The starting design is an antibody Fv modelled against the putative copper-exporting P-type ATPase A from Archaea, possibly just one domain of it. All structures and outcomes here are computed rather than measured, and may be mistaken.

Target sequence: MSELKKEEVQLKVLGMACGGCKAAVEAALGSLDGVSSAEVDLAAKTARVRYDPSKLARKDLQEAIEKAGYKVG

Starting design: VH: EVQLVESGGGLIQPGGSLRLSCVVSGFSVSEDAMSWIRQAPGKGLEWVSVISSDGSTRYADSVKGRFTISRDSSQNTLYLQMNSLRAEDTAVYYCARRSNILDAWGQGTLVTVSS VL: DIQMTQSPSPLSASVGDRVTITCQASQDVGFYVNWYQQKPGKAPKLLIHDGTNLHAGVPSRFSGSGSGTDFTFTISSLQPEDIATYYCQQVYDIPRTFGGGTKVEIK

Backbone model:
Amino acid sequence: MSELKKEEVQLKVLGMACGGCKAAVEAALGSLDGVSSAEVDLAAKTARVRYDPSKLARKDLQEAIEKAGYKVG
Amino acid sequence: EVQLVESGGGLIQPGGSLRLSCVVSGFSVSEDAMSWIRQAPGKGLEWVSVISSDGSTRYADSVKGRFTISRDSSQNTLYLQMNSLRAEDTAVYYCARRSNILDAWGQGTLVTVSS
Amino acid sequence: DIQMTQSPSPLSASVGDRVTITCQASQDVGFYVNWYQQKPGKAPKLLIHDGTNLHAGVPSRFSGSGSGTDFTFTISSLQPEDIATYYCQQVYDIPRTFGGGTKVEIK
């Protein structure tokens, strides 16, 4: 990486099988104050999240996914 | 070359105030989160505060209400305003780049709070 | 706040020894633990981030492992220049707390 980037995390998300699952996880993450983007890759079973690390911890992201009904791996 | 240089430390009486500065080069102080970490003499590292790229802030409970983290992008400088200083605030204060991965550190500035 | 408990502290070993430092979190932090090296009179230096990722320029004799609550930092063959204090830091929750440190000495 040749330059500084926003805080970003990639989370393994278990139990996603369809576009509805992708939409649900993206919506749950996107509703958090401090998330600037959330992108699910169904094939990789991951969510890539850019967020404000002074507003949210990785714990908050994991909890939002779990509240939506999915497990973080 | 990434470089962080702290200044503004010194000897102060309890109840006093100091402002620490951290001048950065090789990156913009406003493009990543920036952190303050402290280390009491002979002791371990303690997380103190973070400011995010959009200006949001968080503090350790031990300093909340007394310390204020801020920055000035035009001078590429991070600040820590320390008020109502106590003996237990005596430490070397480090600024560090980022929040989740502190990948660059200054050499620190010593703050001594003593009668 | 998540507490990080490091052991042993201090640690004495000989050049060439395998050195193992452990860090225990008071709750599950996934794999979100970093390791730092601090030599006397110097600032800390990042060695490993997010469990196992070696920071650029860090020798391969350093490694990290573990997840959940139990984390291990290993120096595969201790060198004289590795004399330092080592800190874990959980980066799962705020505040991003550090362990108490492990001072590594040559016996």
């Amino acid at each position: 990486m040749s330059e500084l980037k926003k805080e970003e995390v990639q989370l393994k998300v278990l139990g996603m099988a369809c576009g509805g699952c992708k939409a649900a996880v993206e919506a749950a993450l996107g509703s958090l104050d401090g998330v600037s983007s959330a992108e699910v890759d169904l094939a990789a079973k991951t969510a890539r999240v850019r967020y404000d690390p002074s507003k949210l911890a990785r714990k908050d992201l994991q909890e939002a996914i779990e509240k939506a009904g999915y497990k973080v791996g | 070359e990434v470089q962080l240089v702290e200044s503004g430390g010194g000897l102060i009486q309890p109840g006093g105030s100091l402002r620490l500065s951290c001048v950065v080069s090789g990156f913009s102080v406003s493009e990543d989160a920036m952190s303050w970490i402290r280390q009491a003499p002979g002791k371990g590292l303690e997380w103190v505060s973070v400011i995010s790229s959009d200006g949001s802030t968080r503090y350790a409970d031990s300093v909340k209400g007394r310390f204020t983290i801020s920055r000035d992008s035009s001078q590429n400088t991070l600040y820590l305003q320390m008020n109502s200083l106590r003996a237990e605030d005596t430490a070397v204060y480090y600024c560090a780049r980022r929040s989740n991965i502190l990948d660059a550190w200054g050499q620190g500035t010593l703050v001594t709070v003593s009668s | 706040d998540i507490q990080m408990t490091q052991s042993p502290s201090p640690l004495s070993a000989s050049v060439g020894d395998r050195v193992t430092i452990t860090c225990q979190a008071s709750q599950d932090v996934g794999f979100y633990v970093n390791w730092y090296q601090q030599k006397p009179g110097k600032a800390p230096k990042l060695l490993i981030h997010d469990g196992t990722n070696l920071h650029a320029g860090v020798p391969s004799r350093f490694s990290g492992s573990g997840s959940g609550t139990d984390f291990t930092f290993t120096i595969s063959s201790l060198q004289p220049e590795d004399i330092a204090t080592y800190y874990c830091q959980q980066v799962y929750d705020i505040p991003r707390t550090f362990g108490g440190g492990t001072k590594v000495e040559i016996k």

Numbering runs sequentially along each chain, and binder residues are marked heavy or light. The Fv sits over the target's loop from Asp52 to Ala57. Heavy CDR-H2 meets target Asp52, Ser54 and Lys55, while CDR-H3 reaches target Glu7, Tyr51 and Pro53. The light chain holds the adjoining helix, where light Asp50 and Asp93 form salt bridges with target Arg58 and Lys59. This design is the first reference, and any variant that improves on the reference replaces it.

Does heavy Ile101Val favour binding or disfavour it? It favours binding, by prediction, and is carried forward. The edit trims one carbon from a hydrophobic side chain in CDR-H3. Neither residue keeps a steady contact with the target here, so the contacts do not explain the gain.

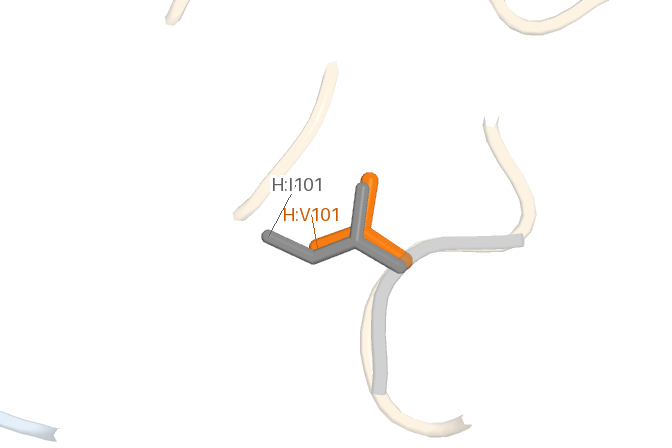
Heavy Ile101Val has no target residue near enough to draw; close-ups show old side chains in gray, new ones in orange and target residues in blue. Dashes in these pictures mark polar contacts in a single prediction; a bond that most other predictions lack is treated as absent in the text.

How would you characterise the impact of heavy Ala33Ser with light Val91Asn on the bound state? It is predicted to be stabilised, and both edits join the reference. Heavy position 33, in CDR-H1, goes from grazing target Pro53 to grazing target Ser54. Light position 91, in CDR-L3, gives up a backbone hydrogen bond to target Arg58 and now only brushes it. Hydrogen bonds also rearrange in CDR-H2. Small polar groups may suit this polar surface, but neither edit can be credited alone.

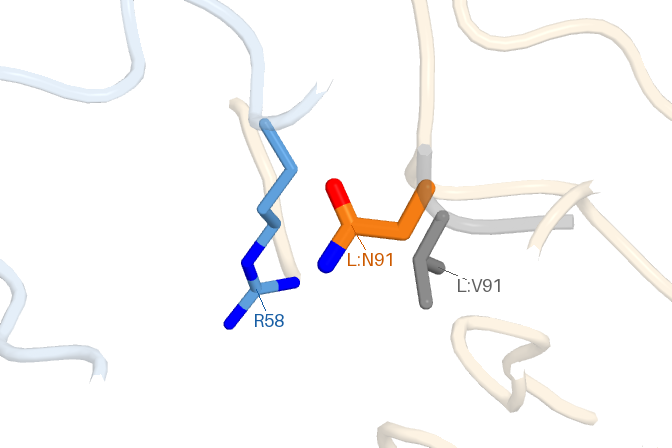
Light Val91Asn is shown with target Arg58.

Will light Tyr32His let the binder engage the target more strongly? No, about as strongly in the model, so the reference stands. The CDR-L1 tyrosine rests against target Arg58, and histidine keeps that contact while adding a hydrogen bond. The pose shifts, however, and the heavy chain gains some bonds to the target loop and loses others. Either ring seems an adequate partner for the arginine.

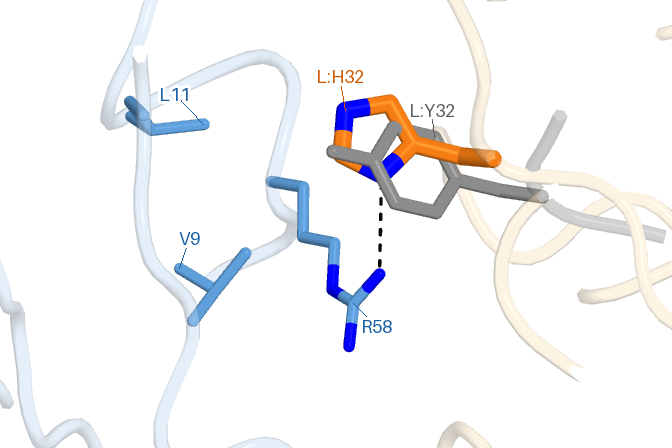
Light Tyr32His is shown with target Val9, Leu11 and Arg58.

With light Tyr92His and light Arg96Gly, does binding to the target drop? Yes, predicted binding drops sharply, and the pair is discarded. In the reference, light Tyr92 lies against target Arg58 and Lys59, bonds to them backbone to backbone, and hydrogen-bonds to target Gln62. Light Arg96 bonds to the backbone of target Pro53 and Leu56. The variant has no reliable pose. Disturbing two CDR-L3 anchors at once is a likely cause, though their shares cannot be separated.

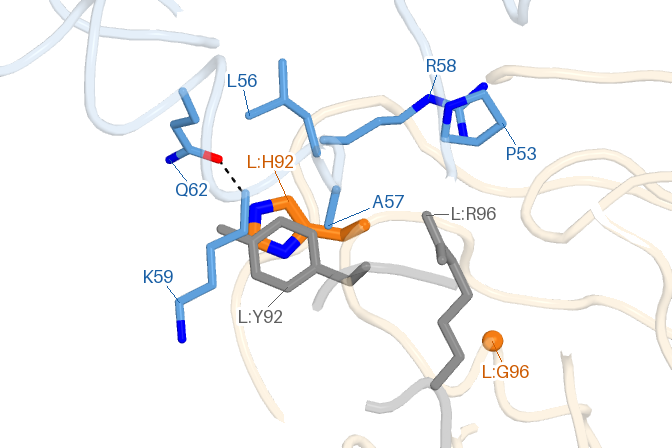
Light Tyr92His and Arg96Gly are shown with target Pro53 and Leu56 through Lys59, plus Gln62.

Is binding favoured or disfavoured by heavy Asp54Ser? The prediction favours it, and this variant becomes the reference. The CDR-H2 aspartate forms a salt bridge with target Lys55 but also sits near the like charge of target Asp52. Serine gives up the bridge and hydrogen-bonds to that aspartate instead. The pose shifts, with heavy Ser52 also bonding to target Asp52. Replacing a repulsion with a hydrogen bond is probably worth more than the lost bridge.

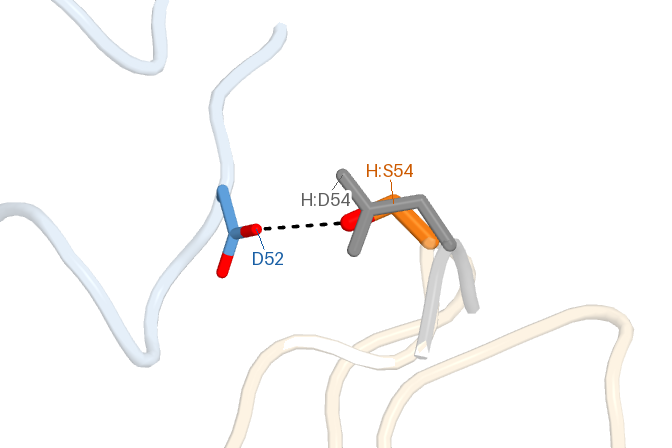
Heavy Asp54Ser is shown with target Asp52, the old binder laid onto the new pose.

What do heavy Asp32Gln and light His55Thr do to the bound state? They are computed to destabilise it, and neither is kept. In CDR-H1, glutamine preserves the aspartate's contact with target Lys6 and removes a like charge near target Glu7. In CDR-L2, threonine loses the histidine's faint contact with target Leu4. These changes do not clearly explain the decline, but they show that relieving a repulsion does not guarantee a better variant.

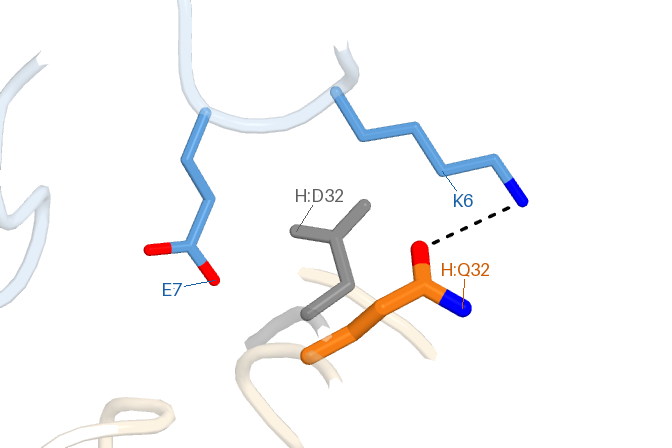
Heavy Asp32Gln is shown with target Lys6 and Glu7.

Will heavy Asp103Leu and light Phe31Thr give the binder a stronger hold? No, the expected strength is about the same, and the reference is unchanged. Leucine in CDR-H3 sits against target Leu4, as the aspartate does. Threonine in CDR-L1 loses the phenylalanine's slight touch on target Gly73. Pairing two leucines looks attractive, but neither that nor new heavy-chain contacts with target Glu7 brings a net gain in this combination.

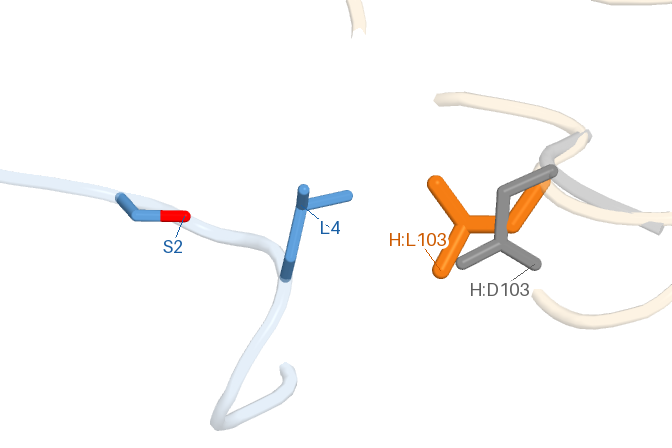
Heavy Asp103Leu is shown with target Ser2 and Leu4.

Judging the heavy Ser99Asp variant, does binding drop? Yes, it falls steeply in the prediction, and the serine stays. Both side chains at this CDR-H3 position lie against target Pro53, and heavy Ser33 even gains a bond to target Glu7, so no lost contact accounts for the fall. A plausible cause is the cost of stripping water from a carboxylate beside a proline ring, which offers no compensating charge.

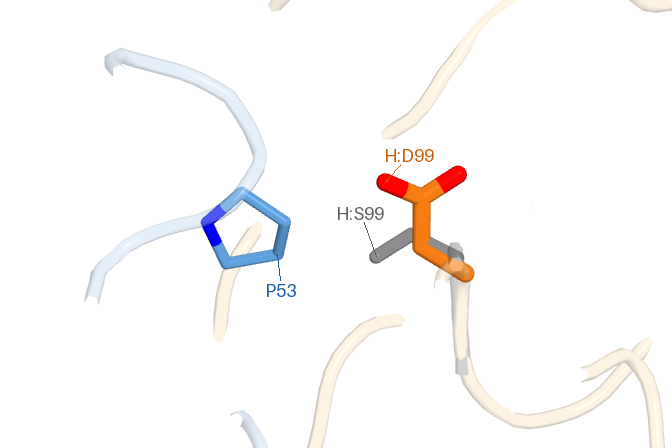
Heavy Ser99Asp is shown with target Pro53.

Does light Tyr92Pro work for binding or against it? Strongly against, according to the model, and it is set aside. Light Tyr92 grips target Arg58 and Lys59 through both packing and backbone hydrogen bonds, whereas the variant finds no dependable pose. Proline removes the aromatic ring, has no backbone NH and restricts the loop's shape. Any of these could undo the hold on the start of the helix.

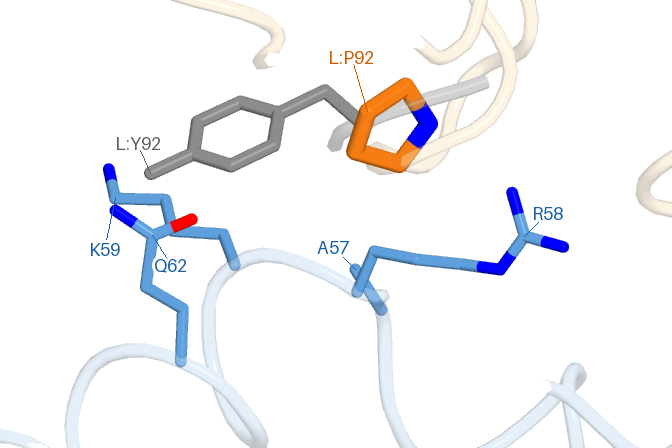
Light Tyr92Pro is shown with target Ala57, Arg58, Lys59 and Gln62, the variant laid onto the earlier design's pose.

How does the bound state respond to heavy Arg98Trp with heavy Asn100Tyr? It is predicted to be greatly destabilised, so both edits are dropped. Heavy Arg98 bonds to the backbone of target Leu4 and Lys5. Heavy Asn100 bonds to target Tyr51 and leans on target Arg58. With two large rings in their place, no trustworthy pose emerges. Crowding in CDR-H3 or lost hydrogen bonds could be responsible, and neither edit is isolated.

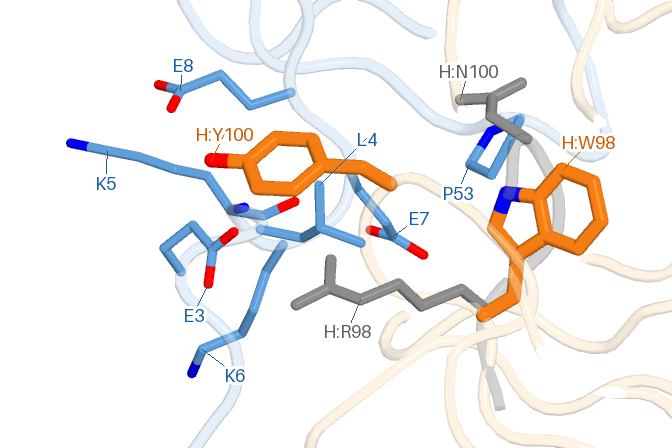
Heavy Arg98Trp and Asn100Tyr are shown with target Glu3 through Glu8 and Pro53, the variant laid onto the earlier design's pose.

Will heavy Ser33Met make the binder engage more strongly? No, much less strongly by prediction, and the reference keeps serine. That serine only skims target Glu7 and Pro53, yet methionine leaves the model without a convincing pose. Since alanine and serine both fit here, the likely problem is size. A faint contact need not mean there is room to spare.

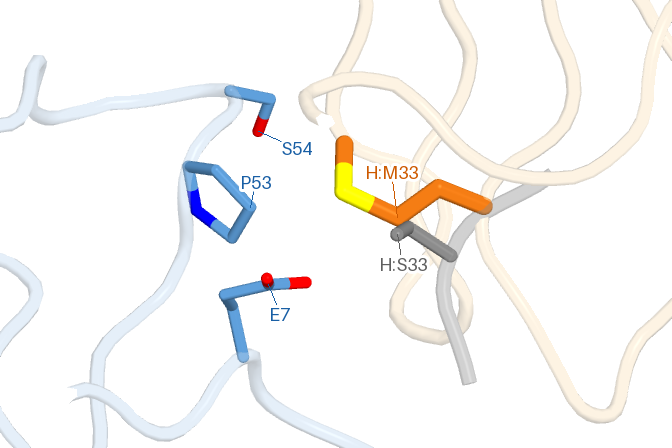
Heavy Ser33Met is shown with target Glu7, Pro53 and Ser54.

Does binding drop with heavy Arg98Asn and light Ile94Met? No, predicted binding holds steady, and the reference remains. Asparagine loses the arginine's contacts with target Leu4 and Lys5, and heavy Asp32 no longer sits close to target Glu7. In CDR-L3, methionine exchanges the isoleucine's packing on target Ala57 for glancing contact with it and target Pro53. Heavy Arg98 therefore seems dispensable, although the two edits could be offsetting each other.

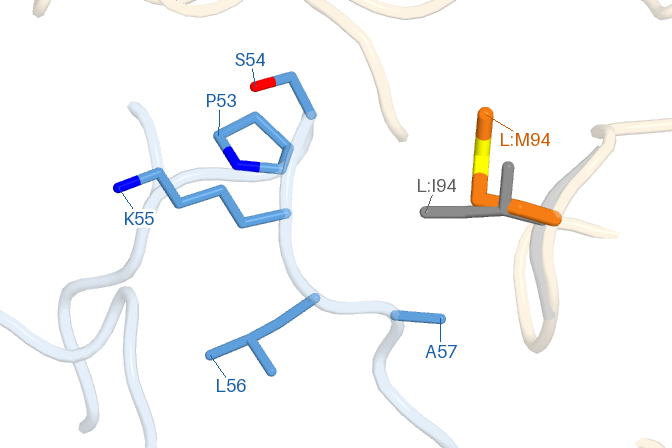
Light Ile94Met is shown with target Pro53 through Ala57.

Do light Gly30Asn and light Ile94Tyr favour binding or disfavour it? They favour it in the model, and both enter the reference. Where glycine makes no lasting contact, the CDR-L1 asparagine hydrogen-bonds to target Gln62 and the backbone of target Gly73. Tyrosine keeps the isoleucine's contact with target Ala57, extends over target Pro53 and bonds to its backbone, while light Arg96 loses its own bond there. Both new side chains supply polar partners for the target's backbone, and either or both may drive the gain.

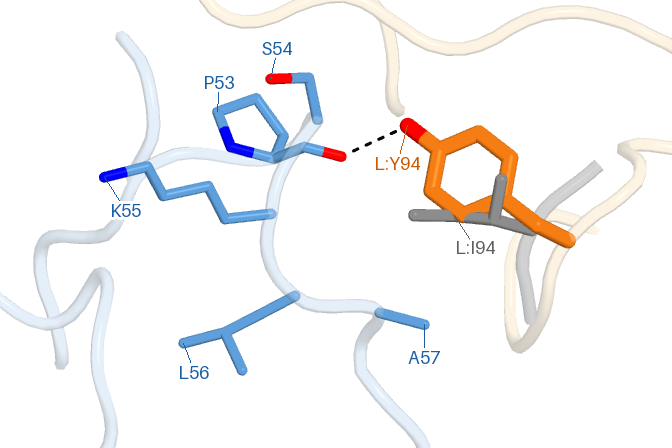
Light Ile94Tyr is shown with target Pro53 through Ala57.

How would you describe the impact of heavy Ser99Asp on this updated complex? The computed bound state is severely destabilised, and the edit is not adopted. Aspartate again takes the serine's place against target Pro53, and this time heavy Val50 and Ser52 lose contacts with target Ser54. The same result in two backgrounds suggests that the site itself is unsuited to a carboxylate.

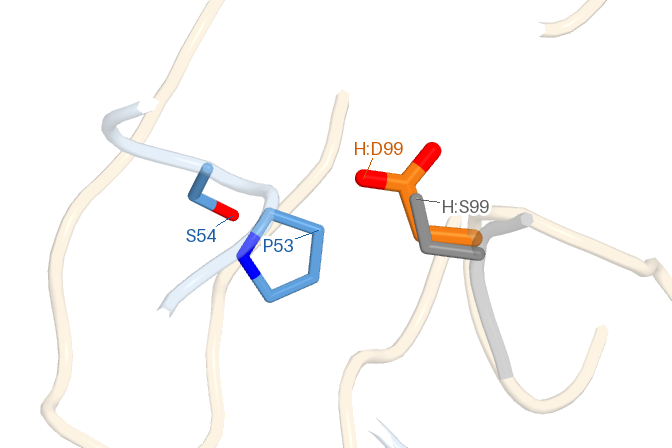
Heavy Ser99Asp is shown with target Pro53 and Ser54.

Will heavy Ser56Gly together with heavy Ser99Asp strengthen engagement? No, it is predicted to weaken, and the reference holds. Heavy Ser56, in CDR-H2, bonds to target Asp52 and Ser54 and rests on target Lys55, while glycine merely grazes target Ser54. The aspartate only brushes target Pro53. The decline is milder than with the aspartate alone, perhaps because a looser fit eases the charge away from the proline.

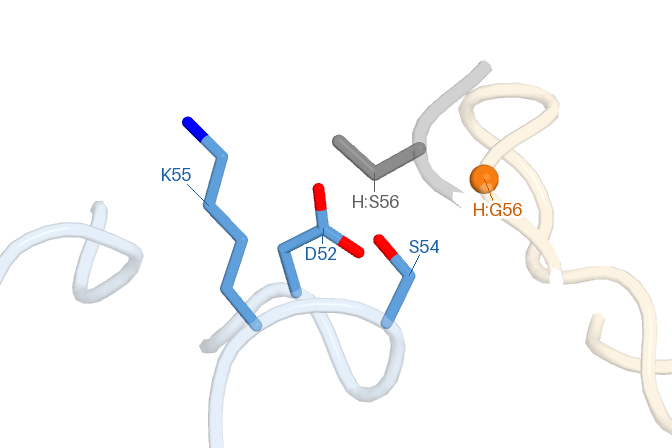
Heavy Ser56Gly is shown with target Asp52, Ser54 and Lys55.

In the variant with heavy Arg98Tyr and heavy Ser99Asp, does binding drop? Yes, modelled binding drops a long way, and neither edit is retained. Tyrosine trades the arginine's bond to the backbone of target Lys5 for packing on target Leu4 and Lys6. The aspartate just skims target Pro53, and heavy Glu31 loses a salt bridge with target Lys6. The aspartate alone causes a comparable fall, so the tyrosine offers no evident rescue but need not be to blame.

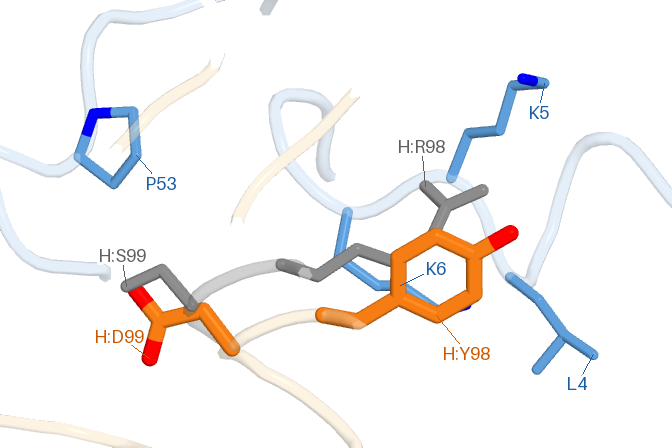
Heavy Arg98Tyr and Ser99Asp are shown with target Leu4, Lys5, Lys6 and Pro53.

The best design overall carries heavy Ala33Ser, Asp54Ser and Ile101Val with light Gly30Asn, Val91Asn and Ile94Tyr. It has a confidently modelled interface and is predicted to bind far better than the starting design.

Final design: VH: EVQLVESGGGLIQPGGSLRLSCVVSGFSVSEDSMSWIRQAPGKGLEWVSVISSSGSTRYADSVKGRFTISRDSSQNTLYLQMNSLRAEDTAVYYCARRSNVLDAWGQGTLVTVSS VL: DIQMTQSPSPLSASVGDRVTITCQASQDVNFYVNWYQQKPGKAPKLLIHDGTNLHAGVPSRFSGSGSGTDFTFTISSLQPEDIATYYCQQNYDYPRTFGGGTKVEIK

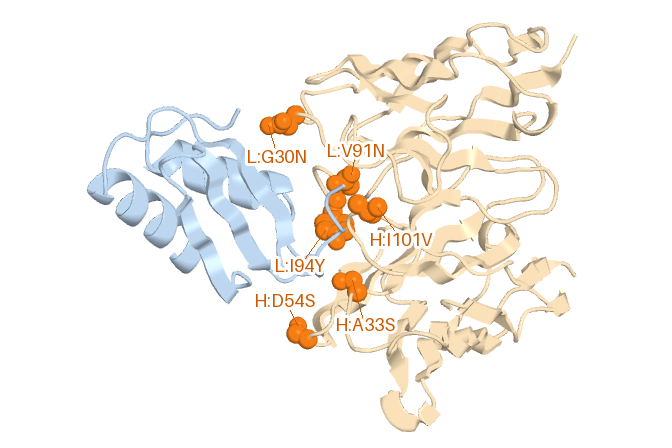
The final complex is shown with the target in pale blue, the binder in pale orange and side chains that differ from the start as orange spheres.

What does this target want from a binder? The predictions favour small, neutral hydrogen-bonding side chains on the heavy chain: serines at 52, 54 and 56 around target Asp52, at 33 beside target Glu7, and at 99 against target Pro53. The best design also keeps heavy Asn100 bonded to target Tyr51, and the smaller valine at heavy 101.

On the light chain, the favoured arrangement has Tyr92 on target Arg58 and Lys59, supported by acidic light Asp50 and Asp93 and a ring at light 32. Light Asn30 and Tyr94, favoured as a pair, extend the hydrogen bonding to target Gln62, Gly73 and Pro53.

The predictions argue against aspartate at heavy 54 or 99, bulk at heavy 33, large rings at heavy 98 and 100 together, and proline at light 92 or the combined loss of light Tyr92 and Arg96.